Biochemist: What is the target, and where does the binder sit?

Structural biologist: It is HicA, the toxin of a Clostridium toxin-antitoxin pair. The site is a lysine-rich surface of strands, with adjoining loops and part of a helix.

Biochemist: The target sequence is: MGQCERLYEKIKSNTKDVKFEDIDKLLINYGGFIKREGKGSHFVYKHPKLKGIQDYVTIPRARPVKKVYILKALRLFEQVMNF

The starting design, a 94-residue minibinder, is: SEEREKRRLRREIIRLLRRLMRVAGGTSRREARRIVREARRALSHLSLKDLRSFRQLVADYLDGAIRDPPGARDMLYSVLDGIDLIMEAAKARQ

A model of the two together, with the target as the first chain:
Amino acid sequence: MGQCERLYEKIKSNTKDVKFEDIDKLLINYGGFIKREGKGSHFVYKHPKLKGIQDYVTIPRARPVKKVYILKALRLFEQVMNF
Amino acid sequence: SEEREKRRLRREIIRLLRRLMRVAGGTSRREARRIVREARRALSHLSLKDLRSFRQLVADYLDGAIRDPPGARDMLYSVLDGIDLIMEAAKARQ
């Protein structure tokens, strides 16, 4: 079981208690997302293969990150990884 | 017609955005007018399919903001980032 799968399962098993650093790492290091600063201490993650207007996620730097952001991030990650 | 539906969706999105700004608080009338003006410009670039998708996104964030008001500013910022992305895409096509 690789590092990507281990991190993914850690996040997916408890979406209510996810550190910003963990979802950021999943999207950037394993998911191929491009990160940029957004408004109000948010970061915008977009993947070059996902072309739809809502195919992005903005994630506030928070401890923990609220579940609504994690669920969207996982949905996009799964789409990119062909899960 | 398709153009009539697009106009209806744009108006609906703007109504939802105004409600989100009210729940979030801290937005001056001058800033709110500017945000609405920019949103209208961005939305004019969207297909019917994309307007439907973005309307649902804003509606979902508004519902979340009503249920959890301390989170409302984060949700507003998420919508504003989406508006900025629409404008970036529109500029890149020029």

Structural biologist: All structures and outcomes here are model predictions, so experiments might show something different. The binder's fourth helix makes most of the contacts, helped by its third helix and nearby loops.

Biochemist: The first step is L46I+D74P. Binder Leu46, in a loop, touches target Ile53, while Asp74, in helix 4, meets target His42 and Pro60 and hydrogen-bonds to the histidine through its backbone. Do we lose affinity?

Structural biologist: Yes, predicted affinity falls sharply, and no reliable complex emerges. Proline may distort the helix, but the two mutations are not separated.

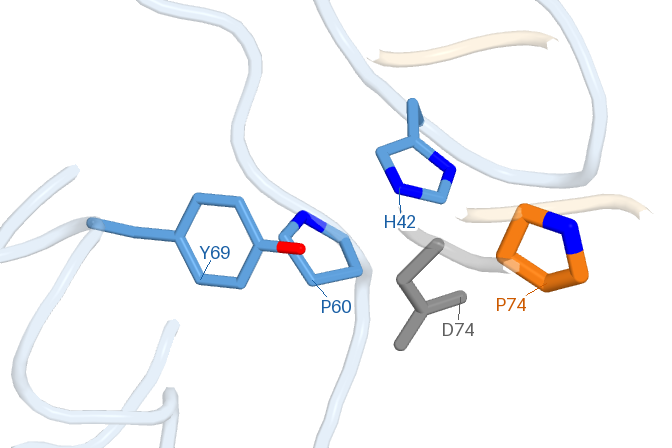
D74P overlaid on the earlier pose near target His42, Pro60 and Tyr69, with the old side chain gray, the new one orange and target residues blue. Here and below, any dashes link polar atoms that lie close in one sampled model; the text counts only contacts that most of the models share.

Biochemist: D50S+D74R replaces that same aspartate and helix 3's Asp50, which rests against target Ile53. What happens to binding?

Structural biologist: Decline, and a large one is predicted. Binder Ser50 has no lasting contact, and Arg74 keeps target Pro60 but loses His42, although binder Asp68 gains packing against target Lys66. Removing two acids and adding a base probably suits this positive surface poorly.

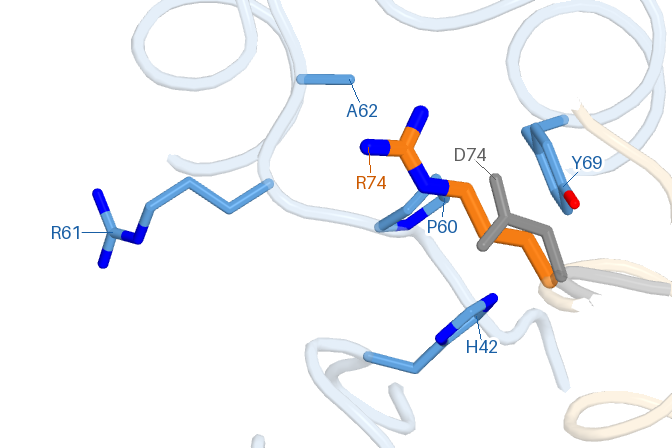
D74R with target His42, Pro60 and Tyr69.

Biochemist: Binder Gly64, in helix 3, makes no consistent contact. How does G64E alter recognition?

Structural biologist: Predicted recognition worsens greatly. The binder cannot be placed with confidence, so the contacts offer no explanation.

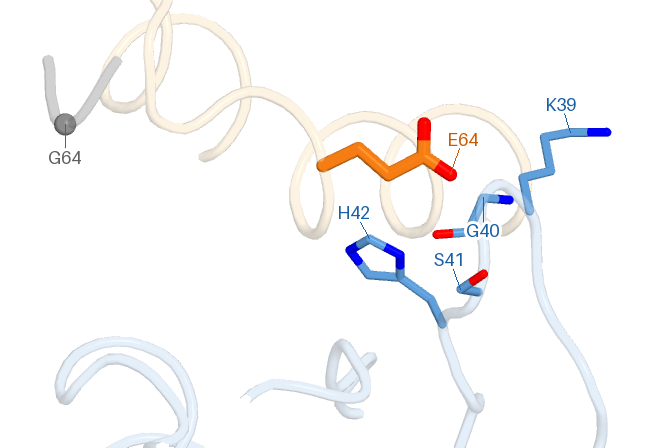
G64E overlaid on the earlier pose, with target Lys39, Gly40, Ser41 and His42.

Biochemist: Helix 4's Leu85 lies against target Lys46 and Tyr56. Does L85I leave the target bound more firmly?

Structural biologist: No, much less firmly, by the prediction. Isoleucine keeps target Tyr56 but loses Lys46, perhaps because branching nearer the backbone alters its reach in this design.

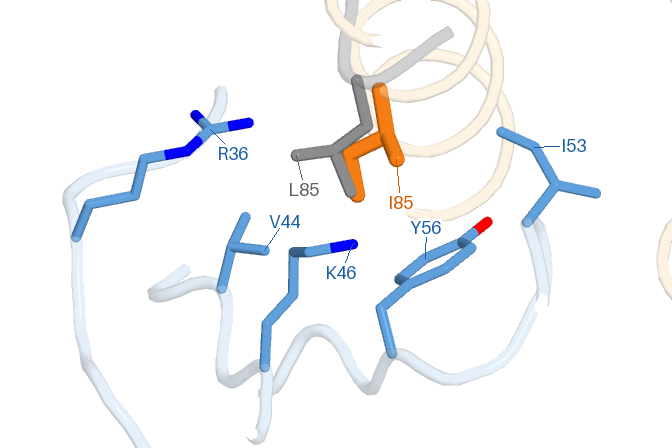
L85I with target Val44, Lys46 and Tyr56.

Biochemist: Next door, binder Asp84 forms a salt bridge with target Lys39. Does D84N bind less or more avidly?

Structural biologist: About equally avidly in the model, so it is not kept. Asparagine only grazes the lysine, suggesting that this bridge contributes little.

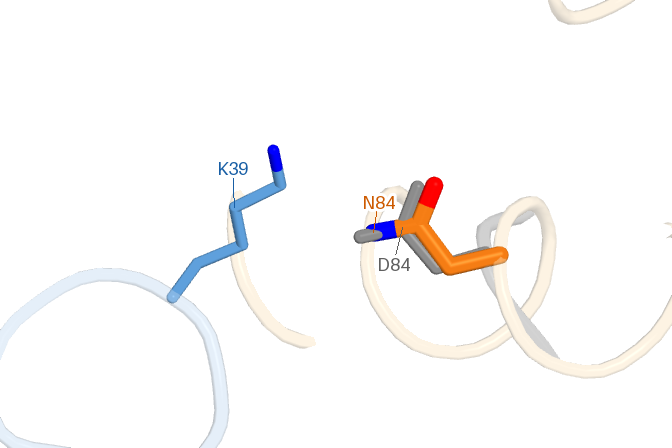
D84N with target Lys39.

Biochemist: Helix 4's Tyr77 covers target Lys39, Gly40 and His42. Judge Y77L: does binding drop?

Structural biologist: Yes, predicted binding drops steeply, leaving no dependable pose. Leucine probably cannot replace a broad, flat ring over this patch.

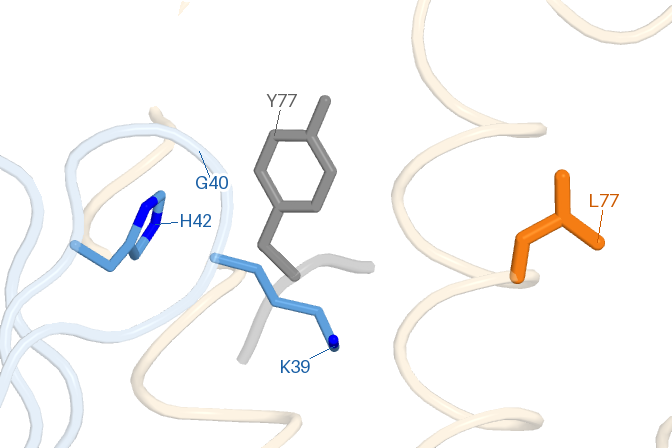
Y77L overlaid on the earlier pose, with target Lys39, Gly40 and His42.

Biochemist: Still on the starting design, helix 4's Met75 just brushes target Tyr69. If we make M75S, do we lose affinity?

Structural biologist: No, we are predicted to gain it, and this becomes the best design so far. Serine also just brushes that tyrosine, and binder Leu46 leaves target Ile53, so the contacts do not explain the gain. A small polar residue may suit a spot with little to pack against.

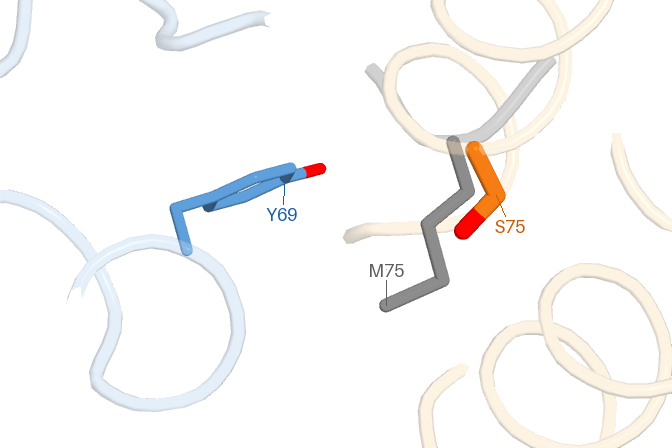
M75S with target Tyr69.

Biochemist: Next is Y77F+S78Y, in helix 4. Binder Tyr77 now touches target Lys39 and Gly40, while binder Ser78 hydrogen-bonds to target Thr58 and, through its backbone, Tyr56. A verdict on the effect?

Structural biologist: Improvement, as computed, and both mutations carry forward. Binder Phe77 covers target Lys39, Gly40 and His42. Binder Tyr78 keeps the backbone bond, spreads over target Tyr56, Val57, Thr58 and Tyr69, and hydrogen-bonds to Lys72 and the Tyr56 backbone. Binder Ser53 also gains packing with target Ile53, and binder Asp81 a hydrogen bond to target Thr58. The new tyrosine plausibly fills unused space, though neither mutation is tested alone.

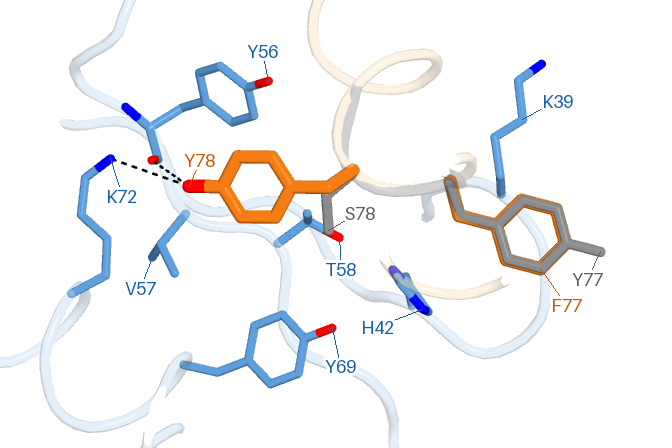
Y77F+S78Y with target Lys39, His42, Tyr56, Thr58, Tyr69 and Lys72.

Biochemist: Binder Leu85 now touches target Val44 as well as Lys46 and Tyr56. How does L85I alter recognition here?

Structural biologist: Predicted recognition is essentially unchanged, and leucine stays. This time isoleucine retains all those partners, which may be why the earlier penalty disappears.

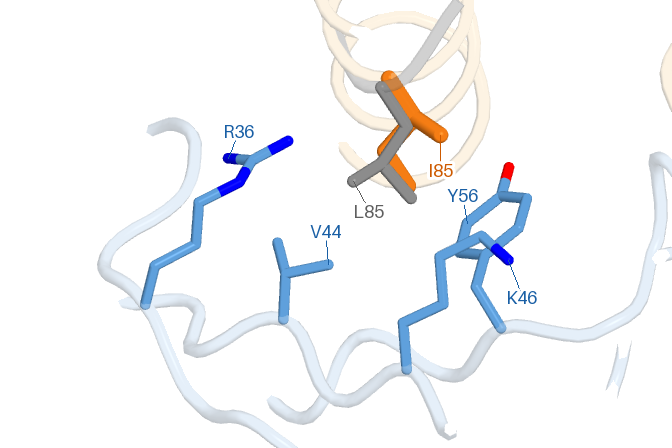
L85I with target Arg36, Val44, Lys46 and Tyr56.

Biochemist: Helix 4's Asp81 nestles among target Gly38, Lys39, Val44 and Thr58, hydrogen-bonding to Thr58 and the Lys39 backbone. Does D81Y hold the target more firmly?

Structural biologist: No, the expected hold is far weaker, with no convincing placement. A bulky ring probably cannot fit this niche or reproduce the short acid's hydrogen bonds.

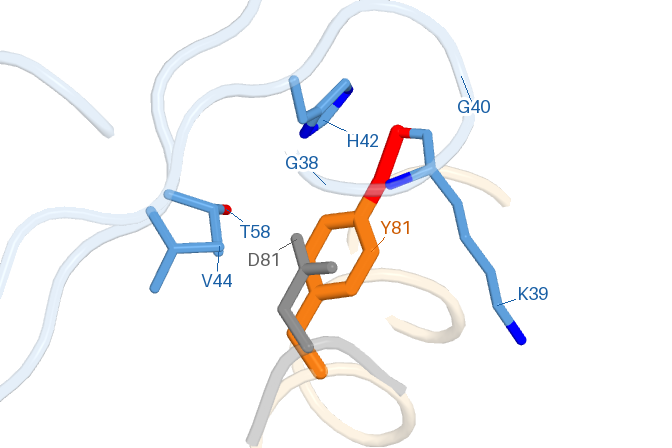
D81Y with target Gly38, Lys39, Val44 and Thr58.

Biochemist: Binder Tyr78 reaches from the target's Tyr56, Val57 and Thr58 across to Tyr69 and Lys72. Does Y78D bind less or more avidly?

Structural biologist: Far less avidly, the model says. Aspartate hydrogen-bonds to target His42 and Thr58 and keeps the backbone bond to Tyr56, but the ring's packing vanishes, and binder Ser53, Phe77 and Asp81 lose contacts too. Polar bonds apparently cannot replace that coverage.

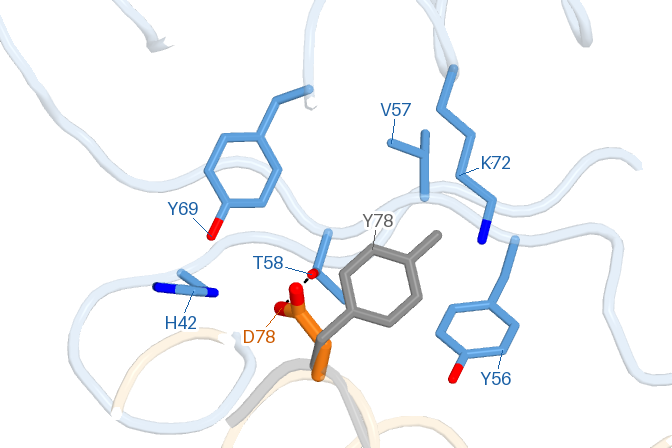
Y78D with target His42, Tyr56, Thr58, Tyr69 and Lys72.

Biochemist: Further along helix 4, Glu88 makes a salt bridge to target Arg36. Does binding drop with E88F?

Structural biologist: No, predicted binding holds steady, and glutamate stays. Phenylalanine hardly reaches the arginine, while binder Ser53 loses target Ile53 and binder Asp81 its bond to target Thr58. This salt bridge also seems dispensable.

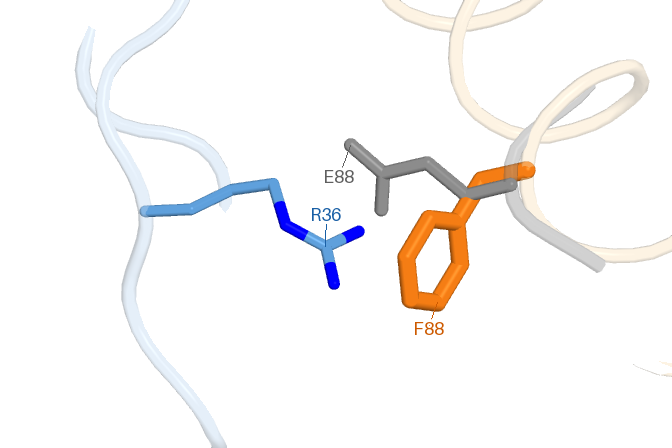
E88F with target Arg36.

Biochemist: Helix 3's Leu57 leans on target Gln54 and Tyr56. Does L57V cost affinity?

Structural biologist: Yes, computed affinity falls a long way. Valine only skims both residues, and binder Ser53 and Phe54 lose target Ile53. Leucine's extra length probably keeps helix 3 seated on this target loop.

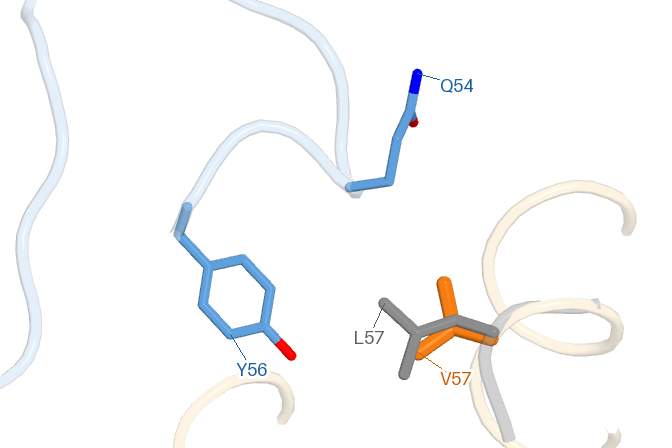
L57V with target Gln54 and Tyr56.

Biochemist: S75I+L85I changes binder Ser75, which grazes target Tyr69, and binder Leu85, against target Val44, Lys46 and Tyr56. Your verdict?

Structural biologist: Decline, predicted to be severe. Binder Ile75 still scarcely meets target Tyr69, binder Ile85 loses target Val44, and binder Ser53 loses target Ile53. Since L85I alone is neutral in this design, suspicion falls on S75I or the combination, consistent with position 75 preferring something small and polar.

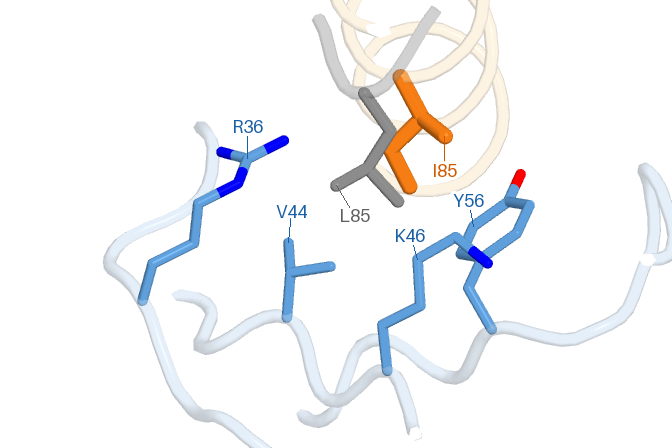
L85I with target Arg36, Val44, Lys46 and Tyr56.

Biochemist: Y78N replaces the binder ring that spans target Tyr56, Val57, Thr58 and Tyr69 and bonds to Lys72. How does recognition change?

Structural biologist: It worsens in the prediction. Asparagine keeps only the backbone bond to target Tyr56 and packing on Thr58. Binder Gly82 gains a backbone bond to target Tyr56, but binder Ser53 and Leu85 lose target Ile53 and Val44, respectively. Again, a small side chain seems to leave too much uncovered.

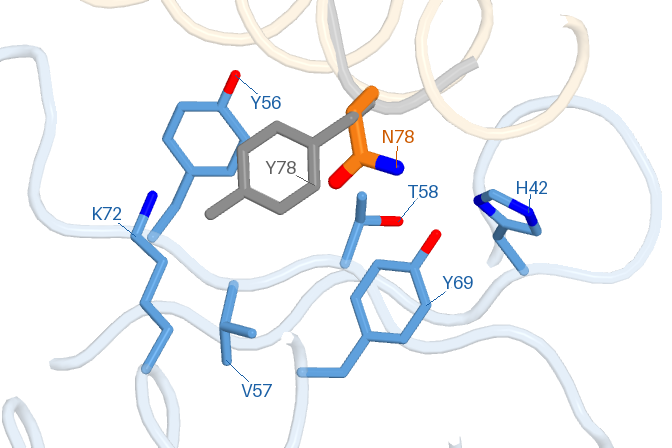
Y78N with target Tyr56, Val57, Thr58, Tyr69 and Lys72.

Biochemist: Helix 4's Leu80 sits against target Lys39. Does L80M grip more firmly than the best design so far?

Structural biologist: No, about as firmly, as modelled, so it is not adopted. Methionine touches the same lysine, and presumably either hydrophobic chain can lie along its hydrocarbon stem.

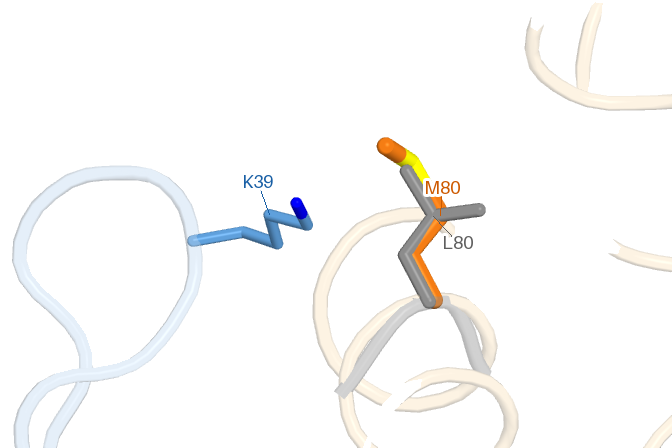
L80M with target Lys39.

Biochemist: G64E comes up again, now on top of M75S+Y77F+S78Y. Binder Gly64 still has no stable partner. Is binding less or more avid?

Structural biologist: More avid, by the prediction, making this the best design so far. Binder Glu64 forms a salt bridge with target Lys66 and rests on Val68. Binder Asp68 adds packing on that lysine, though binder Arg67 brings a like charge close to it. Binder Ser53 loses target Ile53, and binder Tyr78 its bond to target Lys72. The new charge pair probably helps. Given this mutation's earlier result, the intervening changes may settle the binder enough to use it.

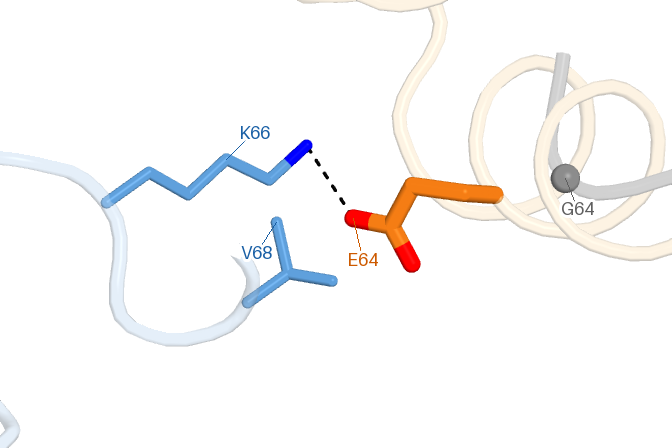
G64E with target Lys66 and Val68.

Biochemist: Binder Asp68, in a loop, both touches target Lys66 and pairs with its charge. Judge D68P: does binding drop?

Structural biologist: Yes, predicted binding drops heavily, and no trustworthy complex remains. Proline removes the charge and may also bend the loop unfavorably.

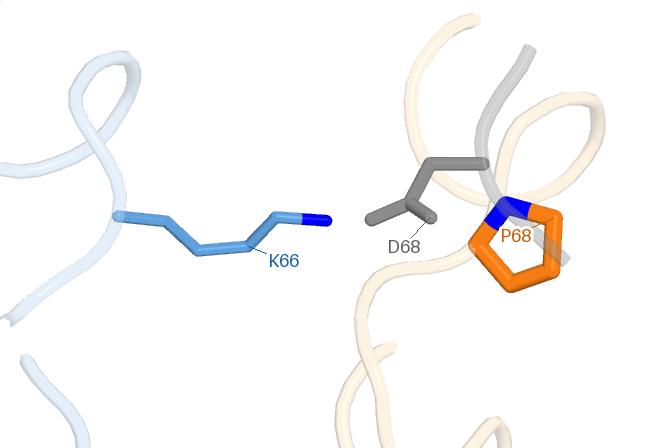
D68P with target Lys66.

Biochemist: Helix 4's Gly82 lightly touches target Tyr56. If we make G82W, do we lose affinity?

Structural biologist: Yes, expected affinity plunges, and the binder's placement becomes uncertain. The helix probably passes too close to the target to admit tryptophan, and glycine stays.

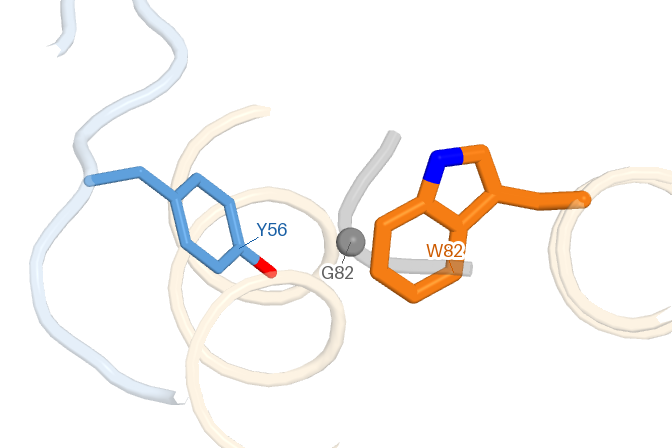
G82W overlaid on the earlier pose, with target Tyr56.

Biochemist: Which design is best overall?

Structural biologist: The one carrying G64E+M75S+Y77F+S78Y. It is predicted to bind far better than the start, with a confidently modelled interface. Its sequence is: SEEREKRRLRREIIRLLRRLMRVAGGTSRREARRIVREARRALSHLSLKDLRSFRQLVADYLDEAIRDPPGARDSLFYVLDGIDLIMEAAKARQ

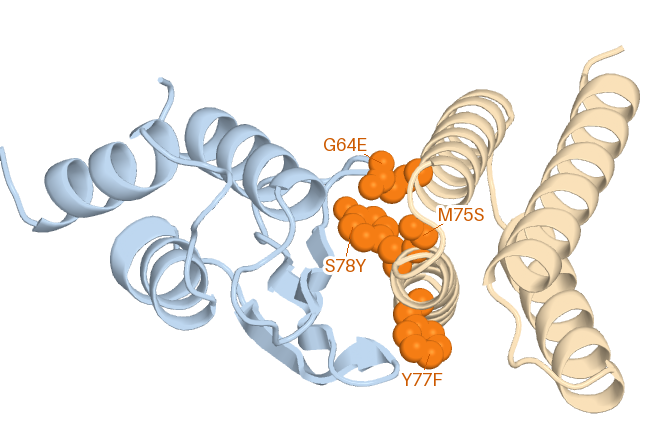
The whole final complex, with the target pale blue, the binder pale orange and the G64E+M75S+Y77F+S78Y side chains as orange spheres.

Biochemist: So what does this target want from a binder?

Structural biologist: The predictions favor a closely fitted helix 4. That means an aromatic ring at binder position 77 over target Lys39, Gly40 and His42, a tyrosine at 78 spanning target Tyr56, Val57, Thr58 and Tyr69, and an aspartate at 81 bonding to target Thr58 and the Lys39 backbone. They favor leucines at binder positions 57 and 85 against target Tyr56, serine at 75, and acids at 64 and 68 around target Lys66, although the results at 64 and 85 depend on the rest of the design. Binder position 80 accepts methionine, and the salt bridges from 84 and 88 each appear optional.

They disfavor bulk at binder positions 81 and 82, shortening 57, and losing the ring at 77 or 78. Proline at 68 is also disfavored, as are proline and arginine at 74, though those two appear only alongside other mutations.